User: The target is an NlpC/P60 domain-containing protein from Bacillaceae.

Target sequence: MNELISTAKSQQGTRYVWGGSTPKGFDCSGFIQYTHNKAGKDIPRLSSAGYYNRAQYVNNPEVGDLVFFENTYKSGISHMGIYLGGGDFIHAGSDGVEISNVSNPYWSKHFDGYKRFY

Starting minibinder: MAEEFKAAAEKVMEEKGIKPADEPEVFVDSNGRKYLLTAPAFDISDDDGDELIIVYIAAEDEDGEYEGPPILAKSVEQVERVVSRMLQ

Here is the predicted structure of the unmutated complex.
């Protein structure tokens, strides 16, 4: 858990790169793979919808859980991040790896739920 | 206003060699990668109540699916800066 979060925070500012899964640039799901693999999870490279299908909803999210968003550029699950508590999540956004909040009007409108890998 | 923001993104894409394809809203780079540029007509606000325009640039992956983050922008200049950084 601490390794996941410390790895994620260490990448703040790393620019968005479509298909990226390394510190040279991340897309949203590549950021998830990189951080989890560095923390010893060793997960395959999937889309955000792919990771969504390998996770279960949780009612009371904990730091390190996944946050999913839907209906952004496409219908269905289309973005994700790592929950930091207090509504904060860290993710690869258009301005790089950054911390956003689920109460923000945009993210609230597109919020799906909190999930945890099986 | 969304048209101006979308046009600003398109301008940067074309400066980087990503050119319009035959399909509407589709662009192609020199390696053949496809991008979908959209700007929905919904108004939304940031935490301070300021209006935001949403632009999406989604790129086709190896499986033929598109992915891209939202660009949440208050000005054309912000769109140009963000897109330029994404396309470095």
């Amino acid at each position: 858990m601490n390794e996941l979060i410390s790895t994620a925070k260490s990448q703040q500012g790393t620019r968005y790169v479509w298909g990226g899964s390394t510190p040279k640039g991340f897309d949203c799901s590549g950021f998830i793979q990189y951080t989890h693999n560095k923390a010893g999870k060793d997960i395959p490279r999937l889309s955000s919808a792919g990771y969504y299908n390998r996770a279960q909803y949780v009612n009371n999210p904990e730091v390190g859980d996944l946050v999913f968003f839907e209906n952004t550029y496409k219908s269905g699950i289309s973005h994700m991040g790592i929950y930091l508590g207090g509504g904060d999540f860290i993710h690869a956004g258009s301005d790089g790896v950054e911390i956003s909040n689920v109460s923000n009007p945009y993210w609230s409108k597109h919020f799906d739920g909190y999930k945890r890998f099986y | 206003m969304a048209e101006e923001f979308k046009a600003a993104a398109e301008k940067v894409m074309e400066e980087k060699g990503i050119k319009p394809a035959d399909e509407p809203e589709v662009f192609v780079d020199s390696n053949g990668r496809k991008y979908l540029l959209t700007a929905p007509a919904f108004d939304i606000s940031d935490d301070d109540g300021d209006e935001l325009i949403i632009v999406y640039i989604a790129a086709e992956d190896e499986d033929g699916e598109y992915e891209g983050p939202p660009i949440l922008a208050k000005s054309v200049e912000q769109v140009e800066r963000v897109v330029s950084r994404m396309l470095q």

All structures here are modeled, so every effect on binding is a prediction rather than a measurement.

What do the binder mutations Ile44Val and Pro70Tyr do?

Reply: This candidate is far less likely to bind, by the model, and has no reliable placement. Originally, loop residue Ile44 touches target Pro105, Tyr106 and Lys109, while strand residue Pro70 rests against target Tyr106 and Trp107. Tyrosine may be too bulky there, though either mutation could be responsible.

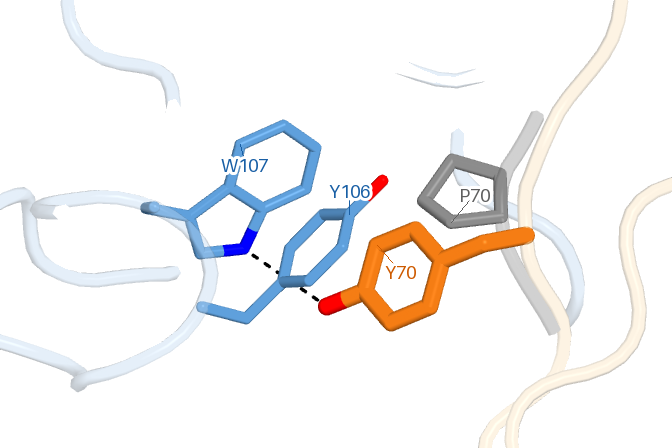
Pro70Tyr beside target Tyr106 and Trp107, with the old side chain gray, the new one orange and target residues blue. Throughout, dashed lines are the polar contacts of just the one model drawn; only those that persist from model to model count as bonds in the text.

User: What about Tyr56Glu with Ile57Leu, in the third strand?

Reply: The pair is computed to be unfavorable. Glu56 keeps the tyrosine's hydrogen bond to target Tyr106 but loses contact with target Thr72. Leu57 still touches target Trp18, without the backbone hydrogen bond. A flexible, charged glutamate probably suits this aromatic patch less well than a ring.

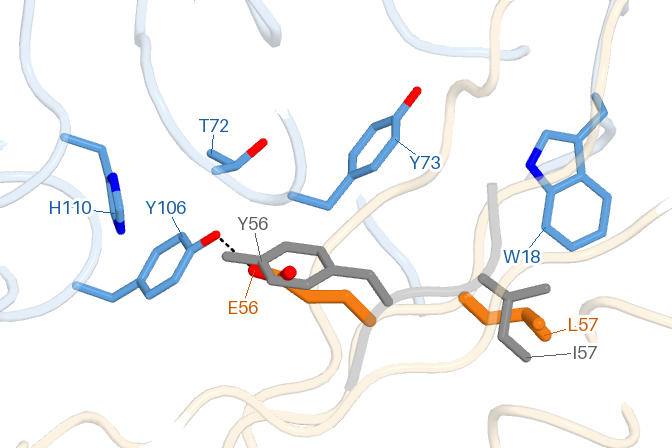
Tyr56Glu and Ile57Leu with target Trp18, Thr72, Tyr73 and Tyr106.

User: How do Ala59Arg and Met86Phe fare?

Reply: They are computed to be strongly unfavorable, leaving the pose uncertain. Strand residue Ala59 and helix residue Met86 both originally touch target Trp18, and Met86 also meets target Tyr16 and Ser94. A long, charged arginine or a rigid ring could crowd that space.

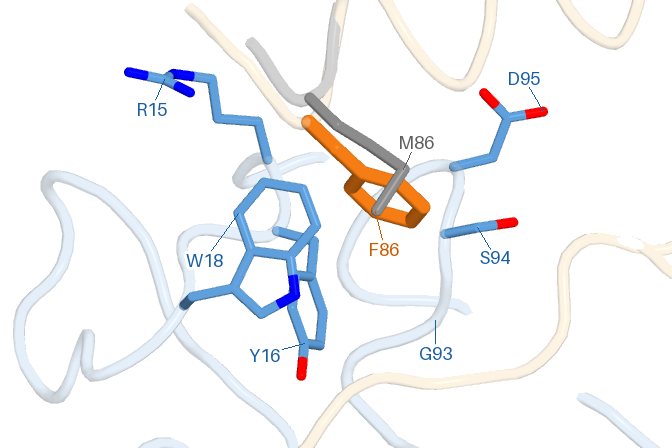
Met86Phe, laid onto the earlier design's pose, near target Tyr16, Trp18 and Ser94.

User: And Ser45Ile with Tyr66Trp?

Reply: Predicted binding is essentially unchanged, so the starting design remains the running best. Loop position 45 only grazes target Pro105 with either residue. In the fourth strand, Trp66 adds a backbone hydrogen bond to target Lys74 and leans on target Tyr73, but binder Glu67 stops resting against that ring, perhaps offsetting the gain.

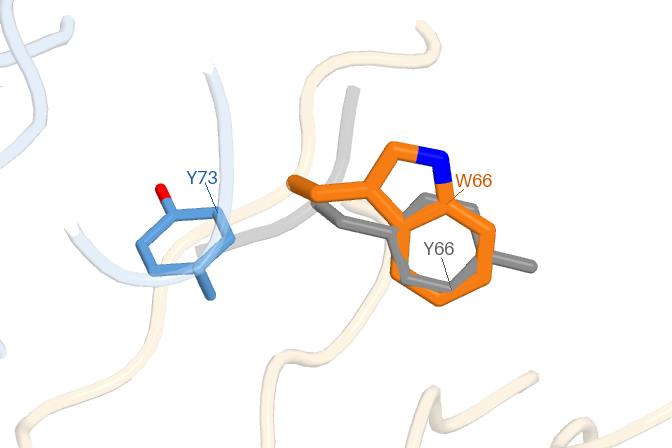
Tyr66Trp beside target Tyr73.

User: What happens with Ala58Gly and Gln88His?

Reply: By the model, this candidate is less likely to bind. Glycine removes the methyl group that touches target Tyr73 and may loosen the strand. At the binder's tail, histidine only brushes target Arg15, where glutamine lies against it. Either loss could matter.

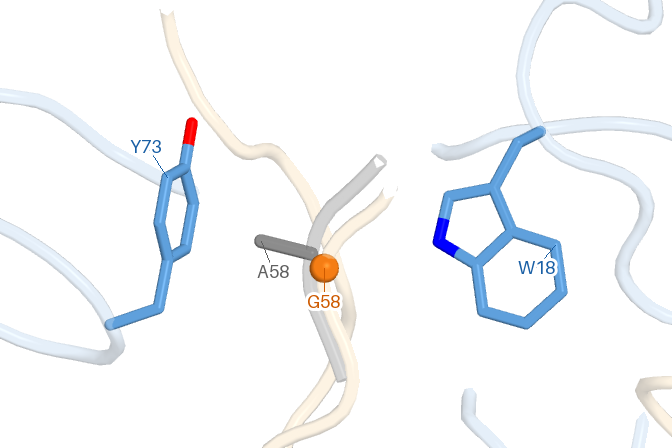
Ala58Gly with target Trp18 and Tyr73.

User: What about Ile44Lys and Glu67Asp?

Reply: These mutations are computed to be unfavorable. Lys44 gives up the isoleucine's contacts, plausibly because a positive charge is unwelcome near target Lys109. Asp67 makes backbone hydrogen bonds to target Trp18 and Tyr73, but the shorter side chain no longer nestles against target Ser47 and Tyr73.

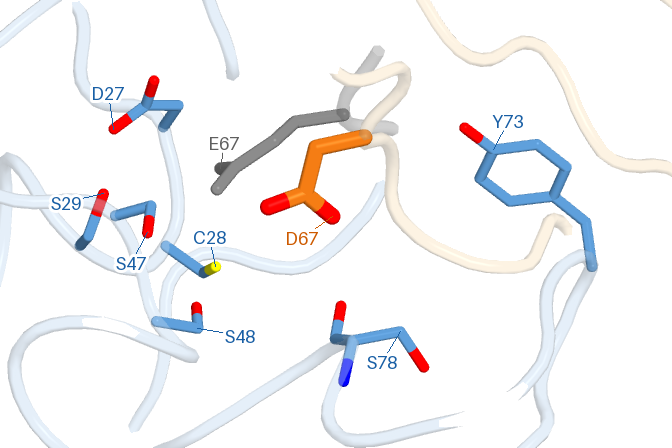
Glu67Asp among target Asp27, Ser47 and Tyr73.

User: How about Pro69Val with Gln78Arg?

Reply: This candidate is more likely to bind, by the model, and becomes the running best. In the second helix, Arg78 forms a salt bridge with target Asp95, where glutamine has no lasting contact. Val69 touches target Tyr16, Gly93 and Ser94, as proline does, but may suit the strand better. Nearby, binder Glu67 gains a salt bridge with target Lys74, and binder Gly68 a backbone hydrogen bond to target Tyr73, although some hydrogen bonds to target Trp18 disappear. Either mutation, or both, may explain the gain.

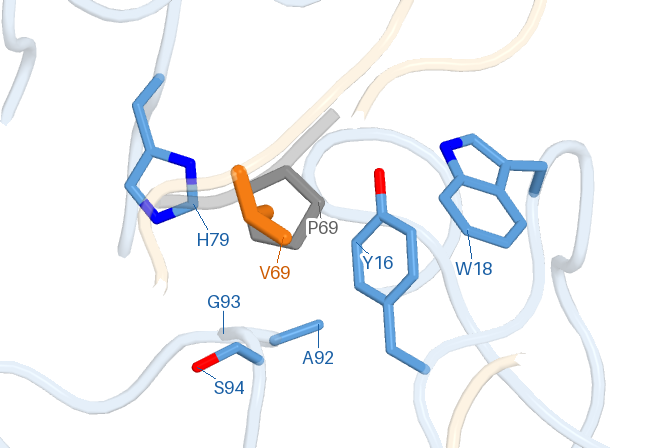
Pro69Val with target Tyr16, Gly93 and Ser94.

User: On that design, what do Pro70Asp and Arg85Glu do?

Reply: The combination is computed to be unfavorable. Asp70 keeps the proline's contacts and adds a hydrogen bond to target Tyr106, but places a charge against aromatic rings. In the helix, Glu85 loses the arginine's hydrogen bonds to the backbone of target Gly13 and Asp95, which a carboxylate cannot donate.

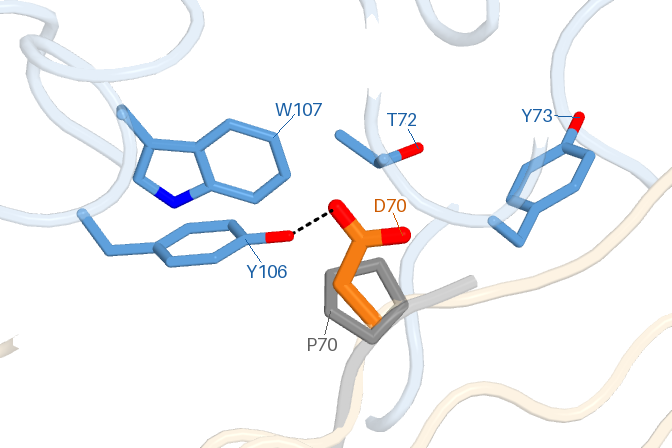
Pro70Asp with target Thr72, Tyr106 and Trp107.

User: And Ile54Leu with Arg85Ser?

Reply: Binding is less likely than for the running best, by the model. Strand position 54 touches target Tyr106 with either side chain. Ser85 makes a backbone hydrogen bond to target Arg15 but lacks the arginine's links to target Gly13 and Asp95, probably for want of reach. That looks the likelier cause.

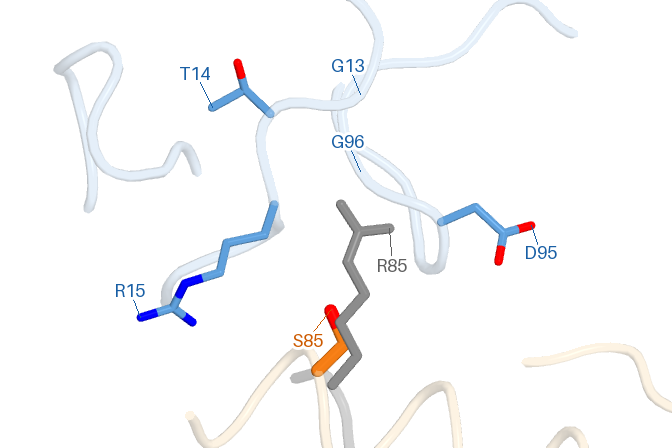
Arg85Ser near target Gly13, Arg15 and Asp95.

User: What follows from Val69Pro and Arg78Asn?

Reply: Together they are computed to be highly unfavorable. Neutral, shorter Asn78 loses the salt bridge to target Asp95. Pro69 touches the same residues as valine, yet binder Glu67 loses its salt bridge with target Lys74, and binder Gly68 its hydrogen bond to target Tyr73. The returning hydrogen bonds to target Trp18 apparently fail to compensate.

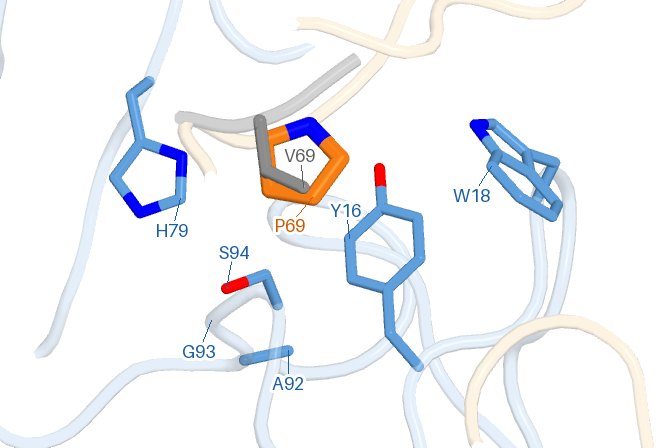
Val69Pro with target Tyr16, Gly93 and Ser94.

User: What about Phe42Asn with Tyr66Trp?

Reply: The pair is computed to be favorable, and this candidate is the new running best. Trp66 again lays its broad ring against target Tyr73 and adds a backbone hydrogen bond to target Lys74. In the loop, Asn42 gives up the phenylalanine's contact with target Lys109. The contacts point toward tryptophan, but its earlier pairing made no difference, so the credit is uncertain.

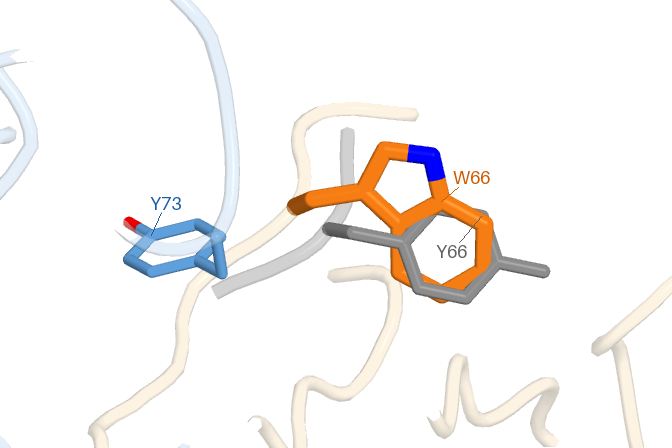
Tyr66Trp next to target Tyr73.

User: How do Gly68Arg and Val69Asn affect that design?

Reply: They make it much less likely to bind, by the model, with no dependable pose. In the running best, Gly68 hydrogen-bonds through its backbone to target Tyr73, and Val69 sits against target Tyr16. Arginine may lack room, and polar asparagine may be a poor substitute for a hydrophobic side chain.

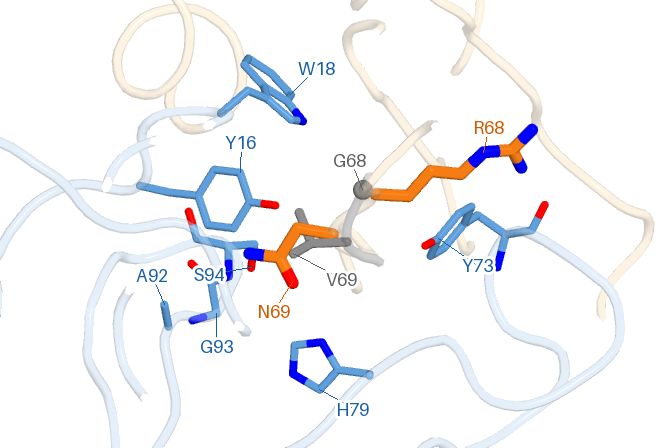
Gly68Arg and Val69Asn with target Tyr16, Tyr73, Gly93 and Ser94.

User: And Trp66Tyr with Val69Pro?

Reply: Restoring these original residues is computed to be unfavorable. Tyr66 still touches target Tyr73 but loses the backbone hydrogen bond to target Lys74. With Pro69, binder Gly68 again loses its bond to target Tyr73. Because Arg78 is retained, positions 66 and 69 evidently matter, singly or together.

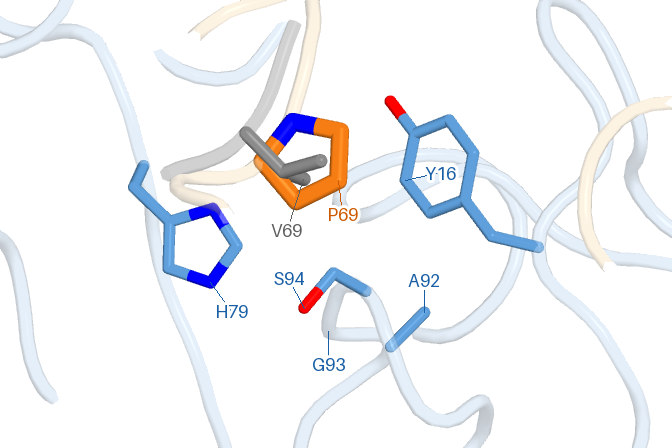
Val69Pro near target Tyr16, Gly93 and Ser94.

User: What do Ile54Phe and Pro70Leu do?

Reply: By the model, this candidate is far less likely to bind. Both new side chains touch target Tyr106, but Leu70 loses the proline's contact with target Trp107, and binder Leu72 no longer meets target Tyr106. The larger residues may crowd each other around that ring.

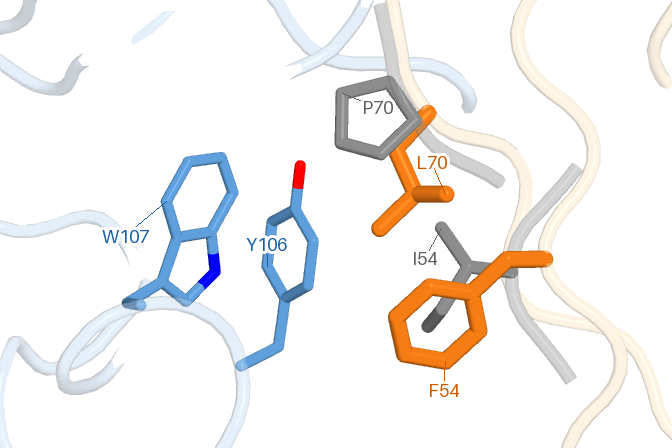
Ile54Phe and Pro70Leu with target Tyr106 and Trp107.

User: How about Tyr35Phe with Asn42Tyr?

Reply: These make binding more likely, by the model, and join the running best. Strand position 35 keeps its contact with target Trp18 without the hydroxyl. Where asparagine has no stable partner, Tyr42 lies against target Tyr106, Lys109 and His110, and hydrogen-bonds to His110. A ring with a polar tip suits that helical surface and probably supplies the gain, though it is not tested alone.

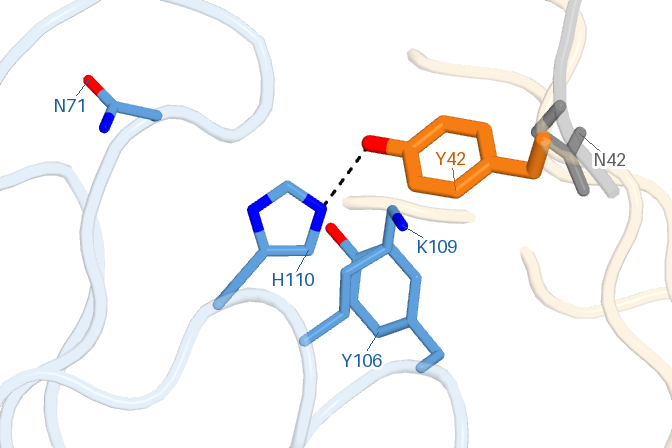
Asn42Tyr with target Tyr106, Lys109 and His110.

User: What happens with Phe35Gln and Val82Tyr?

Reply: They are computed to be very unfavorable, and the binder cannot be placed with confidence. Glutamine removes the aromatic partner of target Trp18. Tyrosine puts a large ring where compact Val82, in the helix, meets target Ser94. Lost hydrophobic contact or crowding could be responsible.

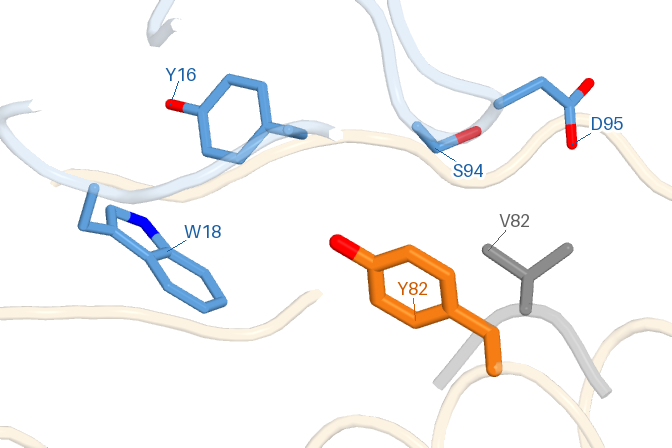
Val82Tyr, laid onto the earlier design's pose, near target Tyr16, Trp18, Ser94 and Asp95.

User: And Tyr42Met with Ile71Tyr?

Reply: The model makes this candidate much less likely to bind. Met42 keeps only the contact with target Tyr106, losing target Lys109 and the hydrogen bond to target His110. Strand residue Tyr71 touches target Ser94 more than isoleucine does. Losing the tyrosine at 42 plausibly hurts, but added bulk at 71 may too.

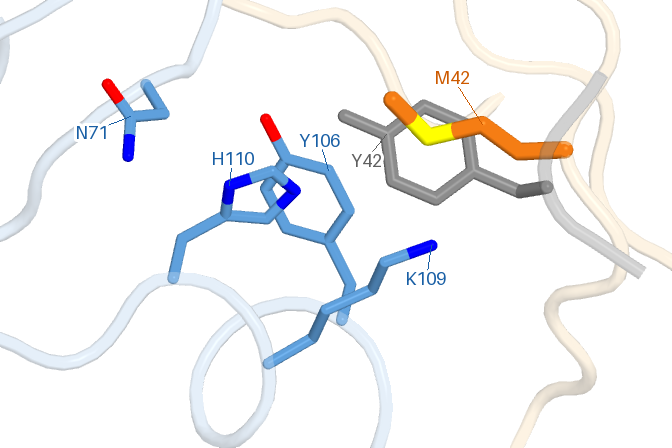
Tyr42Met with target Tyr106, Lys109 and His110.

User: What about Leu52Lys and Pro70Ala?

Reply: The result is computed to be strongly unfavorable. Loop position 52 has no persistent target contact either way. Ala70 keeps the backbone hydrogen bond to target Ser94 but loses target Tyr106 and Trp107, while binder Tyr42 and Leu72 also lose contact with target Tyr106. Proline's ring may organize this cluster, although Lys52 could affect the binder's fold.

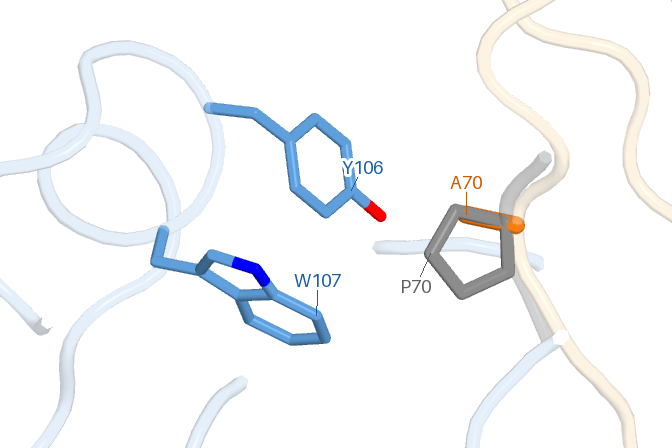
Pro70Ala beside target Tyr106 and Trp107.

User: How do Ile44Arg and Glu67Leu fare?

Reply: This candidate is less likely to bind, by the model. Arg44 only skims target Lys109, giving up the isoleucine's contact with target Tyr106, and binder Tyr42 loses its hydrogen bond to target His110. Leu67 touches target Trp18 and Asp27 but cannot form the salt bridge with target Lys74. Binder Asp43 gains one with target Lys109, apparently without making up the difference.

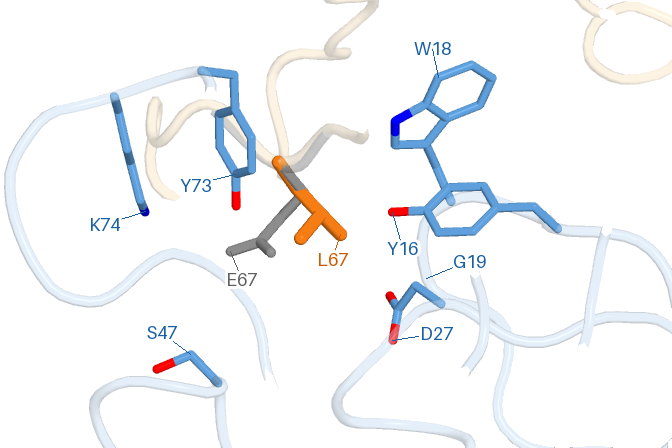
Glu67Leu among target Trp18, Asp27 and Lys74.

User: Which design is best overall, and what does this target want?

Reply: The best carries Tyr35Phe, Phe42Tyr, Tyr66Trp, Pro69Val and Gln78Arg. By the model, it is far more likely to bind than the starting design, and its interface is confidently predicted.

Its sequence: MAEEFKAAAEKVMEEKGIKPADEPEVFVDSNGRKFLLTAPAYDISDDDGDELIIVYIAAEDEDGEWEGVPILAKSVERVERVVSRMLQ

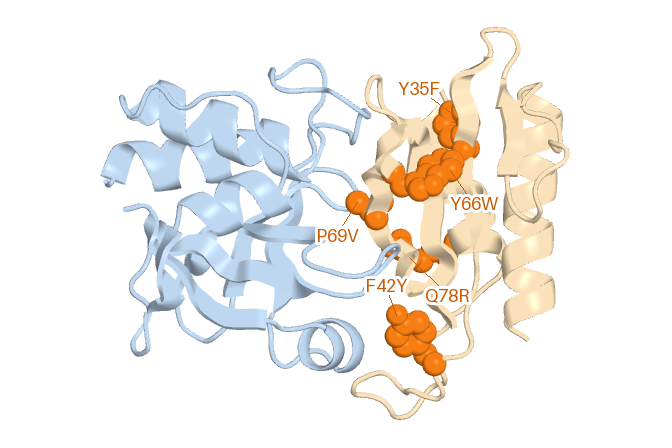
The final complex, with the target pale blue, the binder pale orange and side chains that differ from the start as orange spheres.

The predictions favor close-fitting, largely hydrophobic contacts with the target's aromatic residues. Binder Phe35, Ile57, Ala59, Met86 and Leu87 surround target Trp18. Binder Tyr42, Ile44, Ile54, Tyr56, Pro70 and Leu72 gather around target Tyr106, with Tyr42 also hydrogen-bonding to target His110. Every candidate that replaces Pro70 is predicted to be worse.

Along the fourth strand, the predictions favor a broad ring at 66 against target Tyr73, glycine at 68, and valine at 69 against target Tyr16. Charges appear useful where they have partners: binder Glu67 with target Lys74, Arg78 with target Asp95, and Arg85 with the backbone of target Gly13 and Asp95.

The predictions argue against extra bulk at binder positions 59, 68, 70, 82 and 86, positive charge at 44, polar replacements at 35, 56 and 69, and trimming Ala58. Since the mutations come in pairs, each single-position preference remains an inference.